# Designing a minibinder for VraR

The target is the response regulator protein VraR from Actinomycetes.

Target sequence: MIRIVLADDHELVRTGLRALAEHDGDIEVVAEAVNGRDAVAVVRGYRPDVVLMDIRMPILDGIAATREIVADPQLAGVRVVVLTTFDEDENVFGAIRAGAAGFLLKNITPDGLRSAIRTLAAGDALLSPSITRRILSSVARGIGSIRPELVAGLTEREREVLTRVGMGESNSEIGASLHISPATARTYVSRLLAALGARDRSQLVVLAYESGLVTPGSGGR

Starting binder sequence: MRRRDLSPEELGKLYLEVDAYLQANGKRGLRDLSPEELEELLQWIREKFRPPEEIVEEFRREWRRQR

Predicted complex (target, then binder):
Amino acid sequence: MIRIVLADDHELVRTGLRALAEHDGDIEVVAEAVNGRDAVAVVRGYRPDVVLMDIRMPILDGIAATREIVADPQLAGVRVVVLTTFDEDENVFGAIRAGAAGFLLKNITPDGLRSAIRTLAAGDALLSPSITRRILSSVARGIGSIRPELVAGLTEREREVLTRVGMGESNSEIGASLHISPATARTYVSRLLAALGARDRSQLVVLAYESGLVTPGSGGR
Amino acid sequence: MRRRDLSPEELGKLYLEVDAYLQANGKRGLRDLSPEELEELLQWIREKFRPPEEIVEEFRREWRRQR
């Protein structure tokens, strides 16, 4: 049973997400929260596998709530994913910097929502290539200098995989690009997480840019 | 036009799309709607989703409750 928390101050969103998430019986909404302060408290009490976190909430916003959850070592197994629309790039970027494992669009299909929750519960991150590029453009613009030492201990193959992760490729796409199976690509990503001390794939994307392995091709000239 | 019962998935999606409608019109929730704006929303729900009238009435009851 995958256990999740819904944190959103809009009742209709919580009602809709609960109905979609619980449909197949393998996902249970164990609690709901209507502000970021209650979300942190509920997550500490229930220790869910996944939190669906809206960014804009009263009292404590979703970015601040994400940072508190991620910073708590007793919650290391909890994956936070933010809910967003296309018009909220700055807030989604802030949530990823705070340690969110990814984000979902509120217009997601029912199958897409359940698939995303299962992926996050398994310890993978979930970012679309286009949204990854938008977030990372903001991150790259915030970097004062390139830090190649961040990836100094990686093999050439590991650098190739990390570069592809930074470009927003899925494990299937990485497999195609490097002529390895998606399962092998997933193994490399898992090894990169351990080697670089990254919580999830979203943090690998940040590291690819901060290390200089990937540069903003359209925006960095 | 004949109305059909909504599956749980269709109902869940309806709730998300109603929230999107409210956000697009600058509303935080049902409570922010005037009576005239509520009727516009309910008509939009009928036209787009063709749900049982019980579902439409539930939105009206919730609007009343939140005020």

All structures and binding outcomes here are computed predictions, and none comes from an experiment.

## 1. E9Y/F59I

In the starting design, the first parent, E9 on helix 1 lies against target L20, H23 and P110 and forms a salt bridge with R114. Binder F59, on helix 3, grazes target L12. Is E9Y/F59I tolerated without loss of predicted affinity?

No, predicted affinity falls, and the parent stays. The candidate has no reliable pose. Losing the salt bridge is a plausible cause, though F59I may contribute.

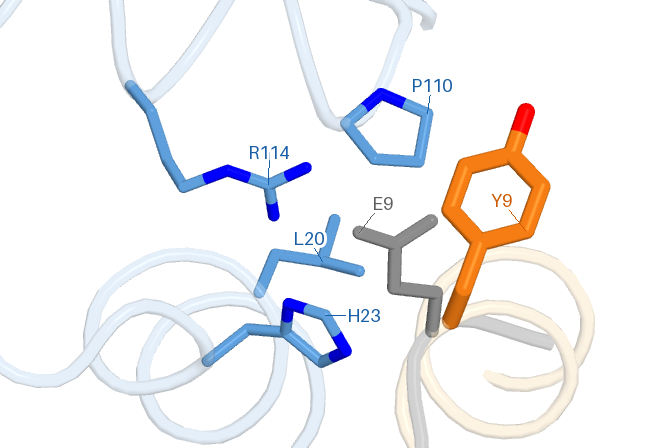
E9Y overlaid on the parent's pose near target L20, H23, P110 and R114, with the old side chain gray, the new one orange and target residues blue. Throughout, dashed lines are the polar contacts of just the one model drawn; the text follows the consensus of the predictions, so the two can differ.

## 2. E9L/L16Y

Binder E9 pairs with target R114, while L16, also on helix 1, rests on target V13, G16 and L17. Is E9L/L16Y beneficial, detrimental or neutral?

It is predicted to be detrimental and is dropped. No dependable complex emerges. Leucine cannot form the salt bridge, and tyrosine may be too large for position 16, so either could be responsible.

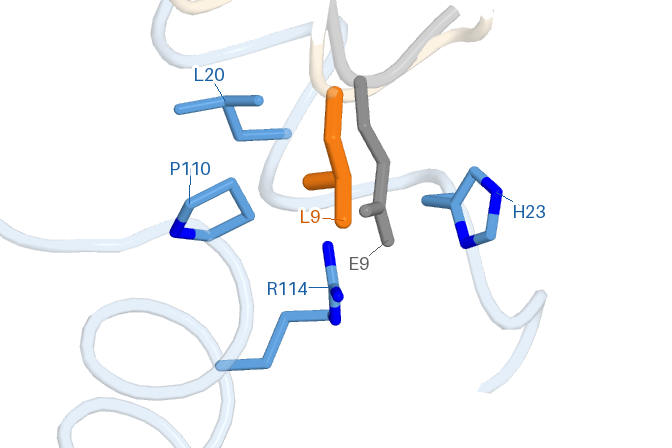
E9L overlaid on the parent's pose near target L20, H23, P110 and R114.

## 3. E9D/E17Q/R28K

Binder E9 bridges to target R114 but also sits near the like-charged D111. Binder E17 has no steady contact, and loop residue R28 brushes target H10. Is E9D/E17Q/R28K a poorer binder than the parent?

No, it is predicted to bind better and becomes the parent. Binder D9 keeps the glutamate's contacts, Q17 stays free, and K28 still brushes target H10. These contacts do not explain the gain.

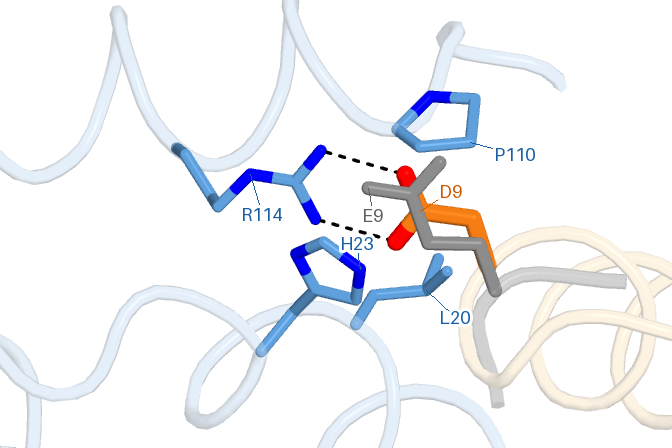
E9D beside target L20, H23, P110 and R114.

## 4. L16R/D19N/K28A

Binder L16 covers target V13, G16 and L17. Further along helix 1, D19 touches target V13 and hydrogen-bonds to H10, which binder K28 grazes. Does predicted affinity survive L16R/D19N/K28A?

No, it drops sharply, and the parent stands. The binder cannot be placed with confidence. A charged arginine on a hydrophobic patch is a likely problem, although the three effects cannot be separated.

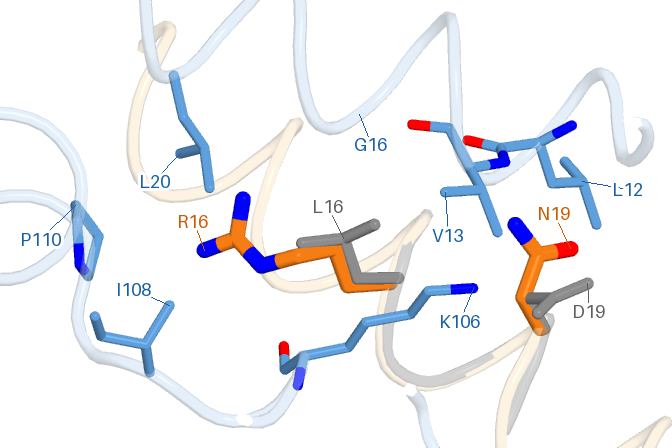
L16R and D19N overlaid on the parent's pose, with target residues including V13, G16, L20 and K106.

## 5. Y15N/V18F

On binder helix 1, Y15 lies across target L12, T15 and G16, and V18 also meets target L12. Does Y15N/V18F help, hurt or make no difference?

It hurts predicted binding badly and is discarded. With no trustworthy pose, the reason is a guess: asparagine offers less packing surface, while phenylalanine may crowd target L12.

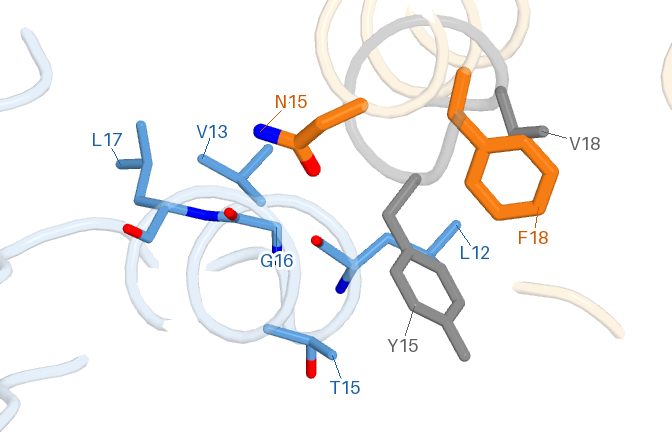
Y15N and V18F overlaid on the parent's pose near target L12, V13, T15, G16 and L17.

## 6. R50G

Binder R50 sits in a loop with no lasting target contact. Does R50G make a poorer binder?

No, modelled binding improves, and the change is kept. G50 makes no steady contact either, and binder Q23 loses its hydrogen bond to target H10. The contacts offer no explanation, though glycine might ease the loop's turn.

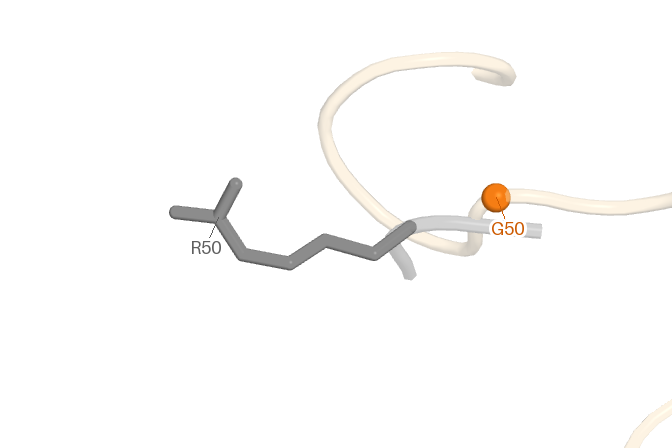
R50G, with no target residue near enough to draw.

## 7. K13H/A20V/A24F/G29D

Binder K13 leans on target P110. Its helix 1 companions A20 and A24, like loop residue G29, have no steady contacts. Is K13H/A20V/A24F/G29D tolerated?

Yes, and predicted affinity even improves, making this the parent. Binder H13 keeps target P110, V20 reaches target K106, and F24 covers target T85 and F86, while D29 has no steady partner. Elsewhere, binder L16 gains target K106, Q17 hydrogen-bonds to that lysine's backbone, and Q23 meets target T85. Binder P8 leaves target H23, and binder D9 moves away from target L20 and D111.

Larger hydrophobic side chains at 20 and 24 plausibly extend the interface, but no single change can be credited.

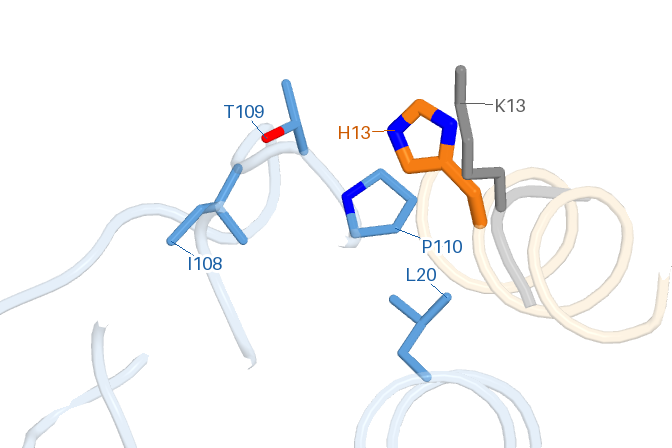
K13H beside target L20, I108, T109 and P110.

## 8. E40G

Binder E40, on helix 2, does not steadily engage the target. Is E40G beneficial, detrimental or neutral?

It is neutral in the prediction, so the parent stays. G40 also lacks contacts, which suggests that this side chain matters little to the interface.

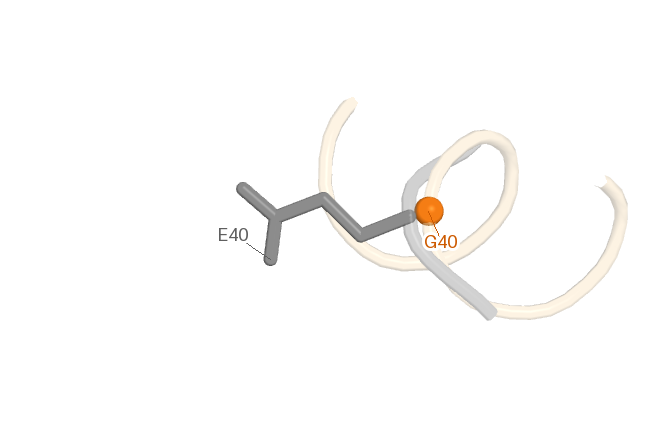
E40G, with no target residue near enough to draw.

## 9. D9E/Y15N/K28Y

Binder D9 touches target H23 and P110 and pairs with R114, while binder Y15 rests on target L12 and T15. Binder K28 now touches target H10 and forms a salt bridge with the target's own D9. Is D9E/Y15N/K28Y a poorer binder?

No, it is predicted to be about equivalent, and it is not adopted. Binder E9 keeps the aspartate's contacts but approaches target D111. Binder N15 retains only target L12, and Y28 hydrogen-bonds to target D9 while still touching H10. Y15N is therefore tolerable here, hinting that V18F or the different parent matters in candidate 5.

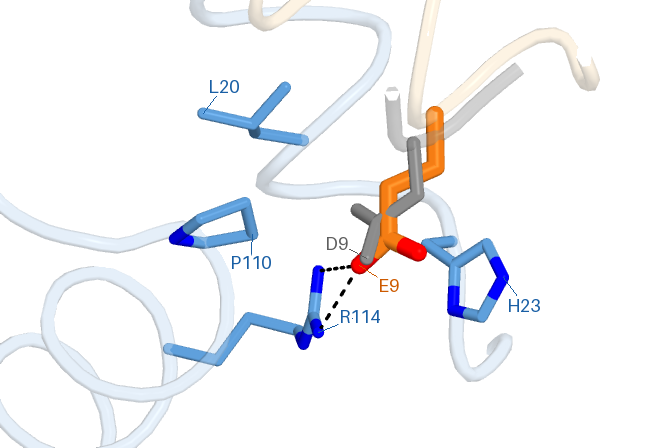
D9E beside target L20, H23, P110 and R114.

## 10. D19Y/P51A

Binder D19 hydrogen-bonds to target H10 and lies against H10 and V13. Binder P51, in a loop, has no steady contact. Is D19Y/P51A tolerated without loss of predicted affinity?

Yes, predicted affinity rises, and both changes carry forward. Y19 gives up the hydrogen bond but spans target H10, L12, V13 and K106. Broader packing by the ring may outweigh the lost bond, though P51A could also help.

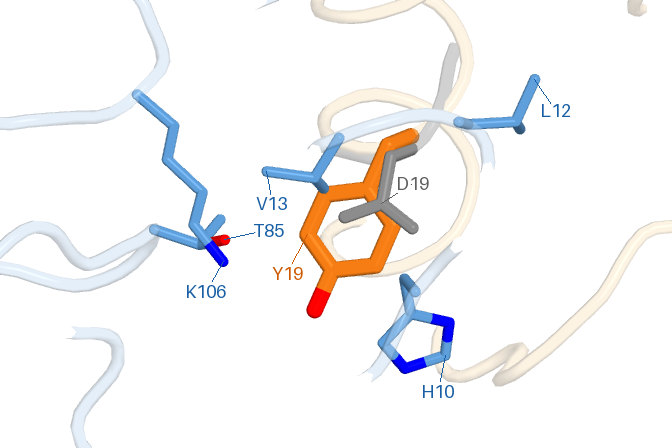
D19Y beside target H10, L12, V13, T85 and K106.

## 11. L22M/Q23R/R31K/I55V

On binder helix 1, L22 skims target L12 and Q23 rests on target T85 and F86. Binder R31, in a loop, and I55, on helix 3, lack steady contacts. Is L22M/Q23R/R31K/I55V a gain, a loss or neither?

It is a predicted gain and becomes the parent. M22 lightly touches target H10 and L12, and R23 keeps target T85 and F86 despite nearing the like-charged R56. Binder Y19 loses target L12. Nothing here clearly accounts for the improvement.

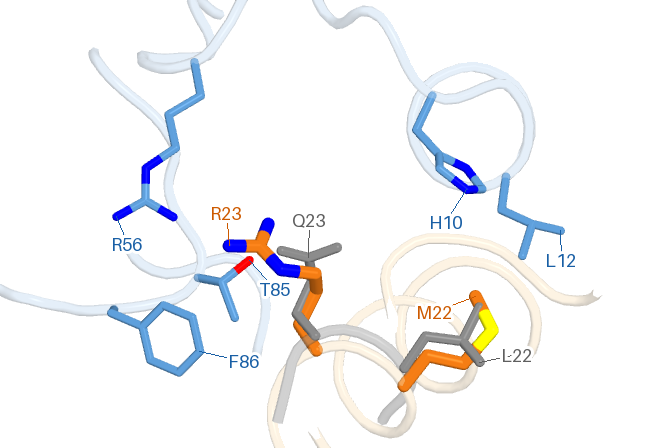
Q23R and L22M beside target H10, L12, R56, T85 and F86.

## 12. Q17G/F59D

Binder Q17 hydrogen-bonds to the backbone of target K106, and binder F59 now sits against target L12. Does Q17G/F59D bind more poorly than the parent?

Yes, far more poorly by prediction, and it is rejected. No reliable pose is found. Glycine removes the bonding side chain and may loosen helix 1, while aspartate would put a charge beside a leucine. Either could be costly.

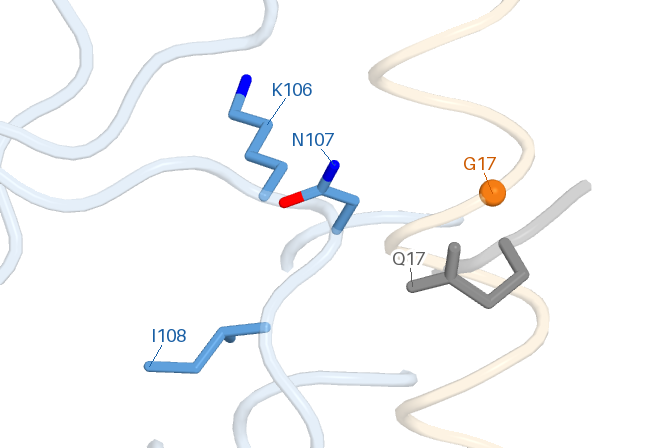
Q17G overlaid on the parent's pose near target K106, N107 and I108.

## 13. G12S

Binder G12, on helix 1, makes only glancing contact with target G16, A19 and L20. Is G12S tolerated?

No, predicted affinity falls steeply, and glycine stays. The pose is uncertain, but this change stands alone, so the loss belongs to it. The helix probably passes too close to the target here to fit even a small side chain.

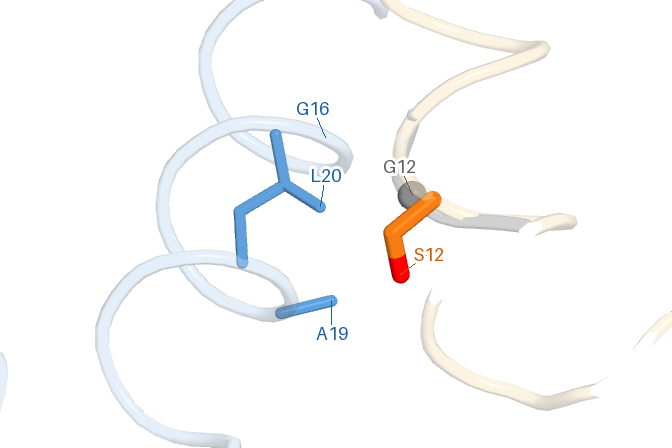
G12S beside target G16, A19 and L20.

## 14. Y15Q/D29T

Binder Y15 lies on target L12 and T15, and binder D29 now hydrogen-bonds to target H10. Is Y15Q/D29T beneficial, detrimental or neutral?

It is predicted to be strongly detrimental, with no dependable pose, and the parent remains. Because candidate 9 tolerates a small amide at 15, losing the aspartate's bond is a reasonable suspect. Glutamine need not behave like asparagine, however.

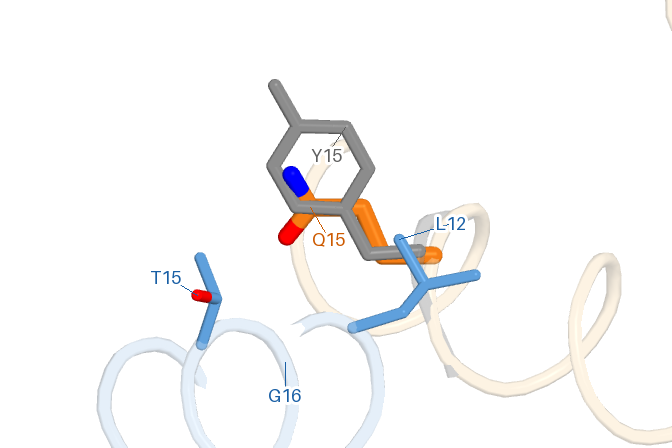
Y15Q beside target L12, T15 and G16.

## 15. G12A/H13S/L16Y

Binder G12 skims target G16, A19 and L20, and binder H13 meets target P110. Binder L16 nestles against target V13, L17 and K106. Is G12A/H13S/L16Y a poorer binder?

Yes, it is expected to be much poorer and is set aside. Its placement is unresolved. Crowding at 12 would agree with candidate 13, and crowding at 16 with candidate 2, while serine at 13 may give up packing.

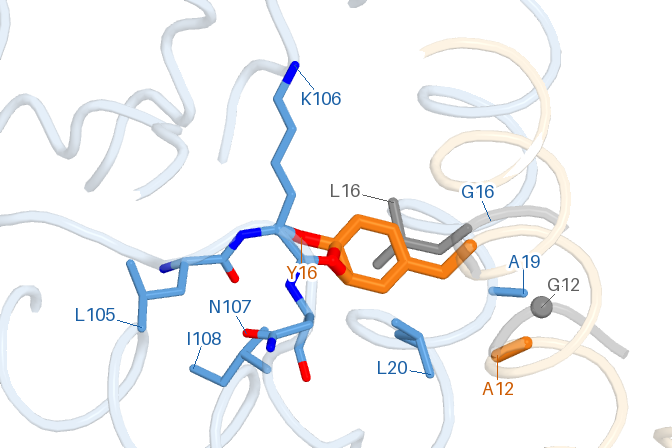
L16Y and G12A, with target residues including G16, A19, L20 and K106.

## 16. D9E/L16V/M22R/E58G

Binder D9 contacts target H23 and R114, L16 contacts target V13, L17 and K106, and M22 brushes target H10 and L12. Binder E58, on helix 3, has no steady partner. Does predicted affinity hold up under D9E/L16V/M22R/E58G?

No, the predicted loss is large, and the parent is kept. No convincing pose appears. Valine is shorter than leucine and less suited to a helix, and arginine may fit poorly near target L12, but neither is tested alone.

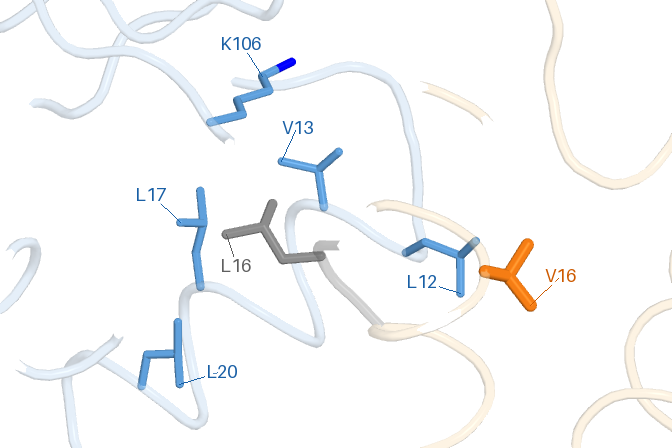
L16V overlaid on the parent's pose near target L12, V13, L17, L20 and K106.

## 17. R3K/D9E

Binder R3, in a loop, has no lasting contact, while binder D9 touches target H23 and pairs with R114. Does R3K/D9E help, hurt or make no difference?

It makes little predicted difference, so the parent stays. K3 remains unengaged. Binder E9 keeps both contacts and adds target P110, but nears the like-charged D111. Either acid seems able to serve here.

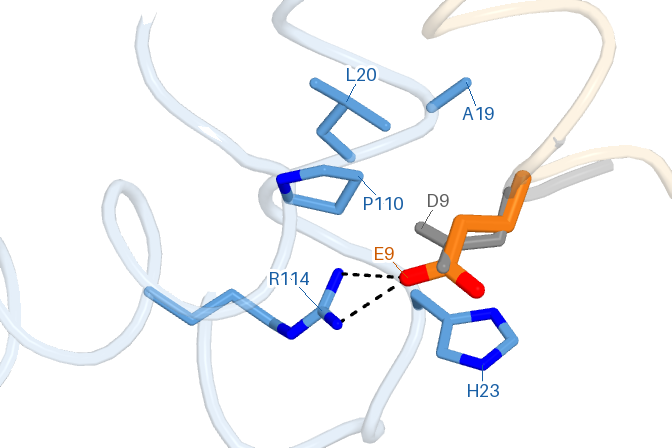
D9E beside target A19, L20, H23, P110 and R114.

## What the predictions favor

The best design is candidate 11, which has a confidently modelled interface and is predicted to bind far better than the start.

Final binder sequence: MRRRDLSPDELGHLYLQVYVYMRFNGKKDLKDLSPEELEELLQWIREKFGAPEEVVEEFRREWRRQR

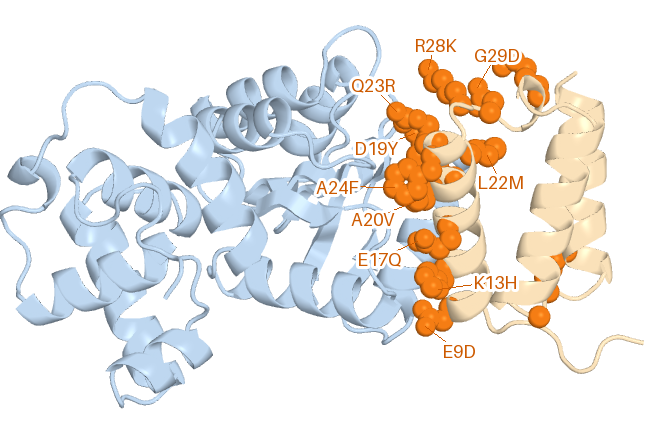
The final complex, with the target pale blue, the binder pale orange and side chains that differ from the start as orange spheres.

The predictions favor an interface carried by binder helix 1. At one end, an acid at position 9 pairs with target R114, glycine at 12 allows a close approach, and H13 rests on target P110. In the middle, leucine at 16 and tyrosine at 19 pack around target V13 and K106, valine at 20 adds to the lysine contact, and glutamine at 17 bonds to its backbone. At the other end, binder R23 and the aromatic F24 cover target T85 and F86. Binder Y15 and F59 set rings against target L12, while the loop at 28 and 29 supplies hydrogen bonds to target H10.

The clearest thing to avoid is a side chain at position 12. The predictions also disfavor candidates that remove the acid at 9, replace leucine at 16 with an aromatic, charged or shorter residue, or give up Q17, D29 or F59. Those changes always come with others, so their individual costs are less certain.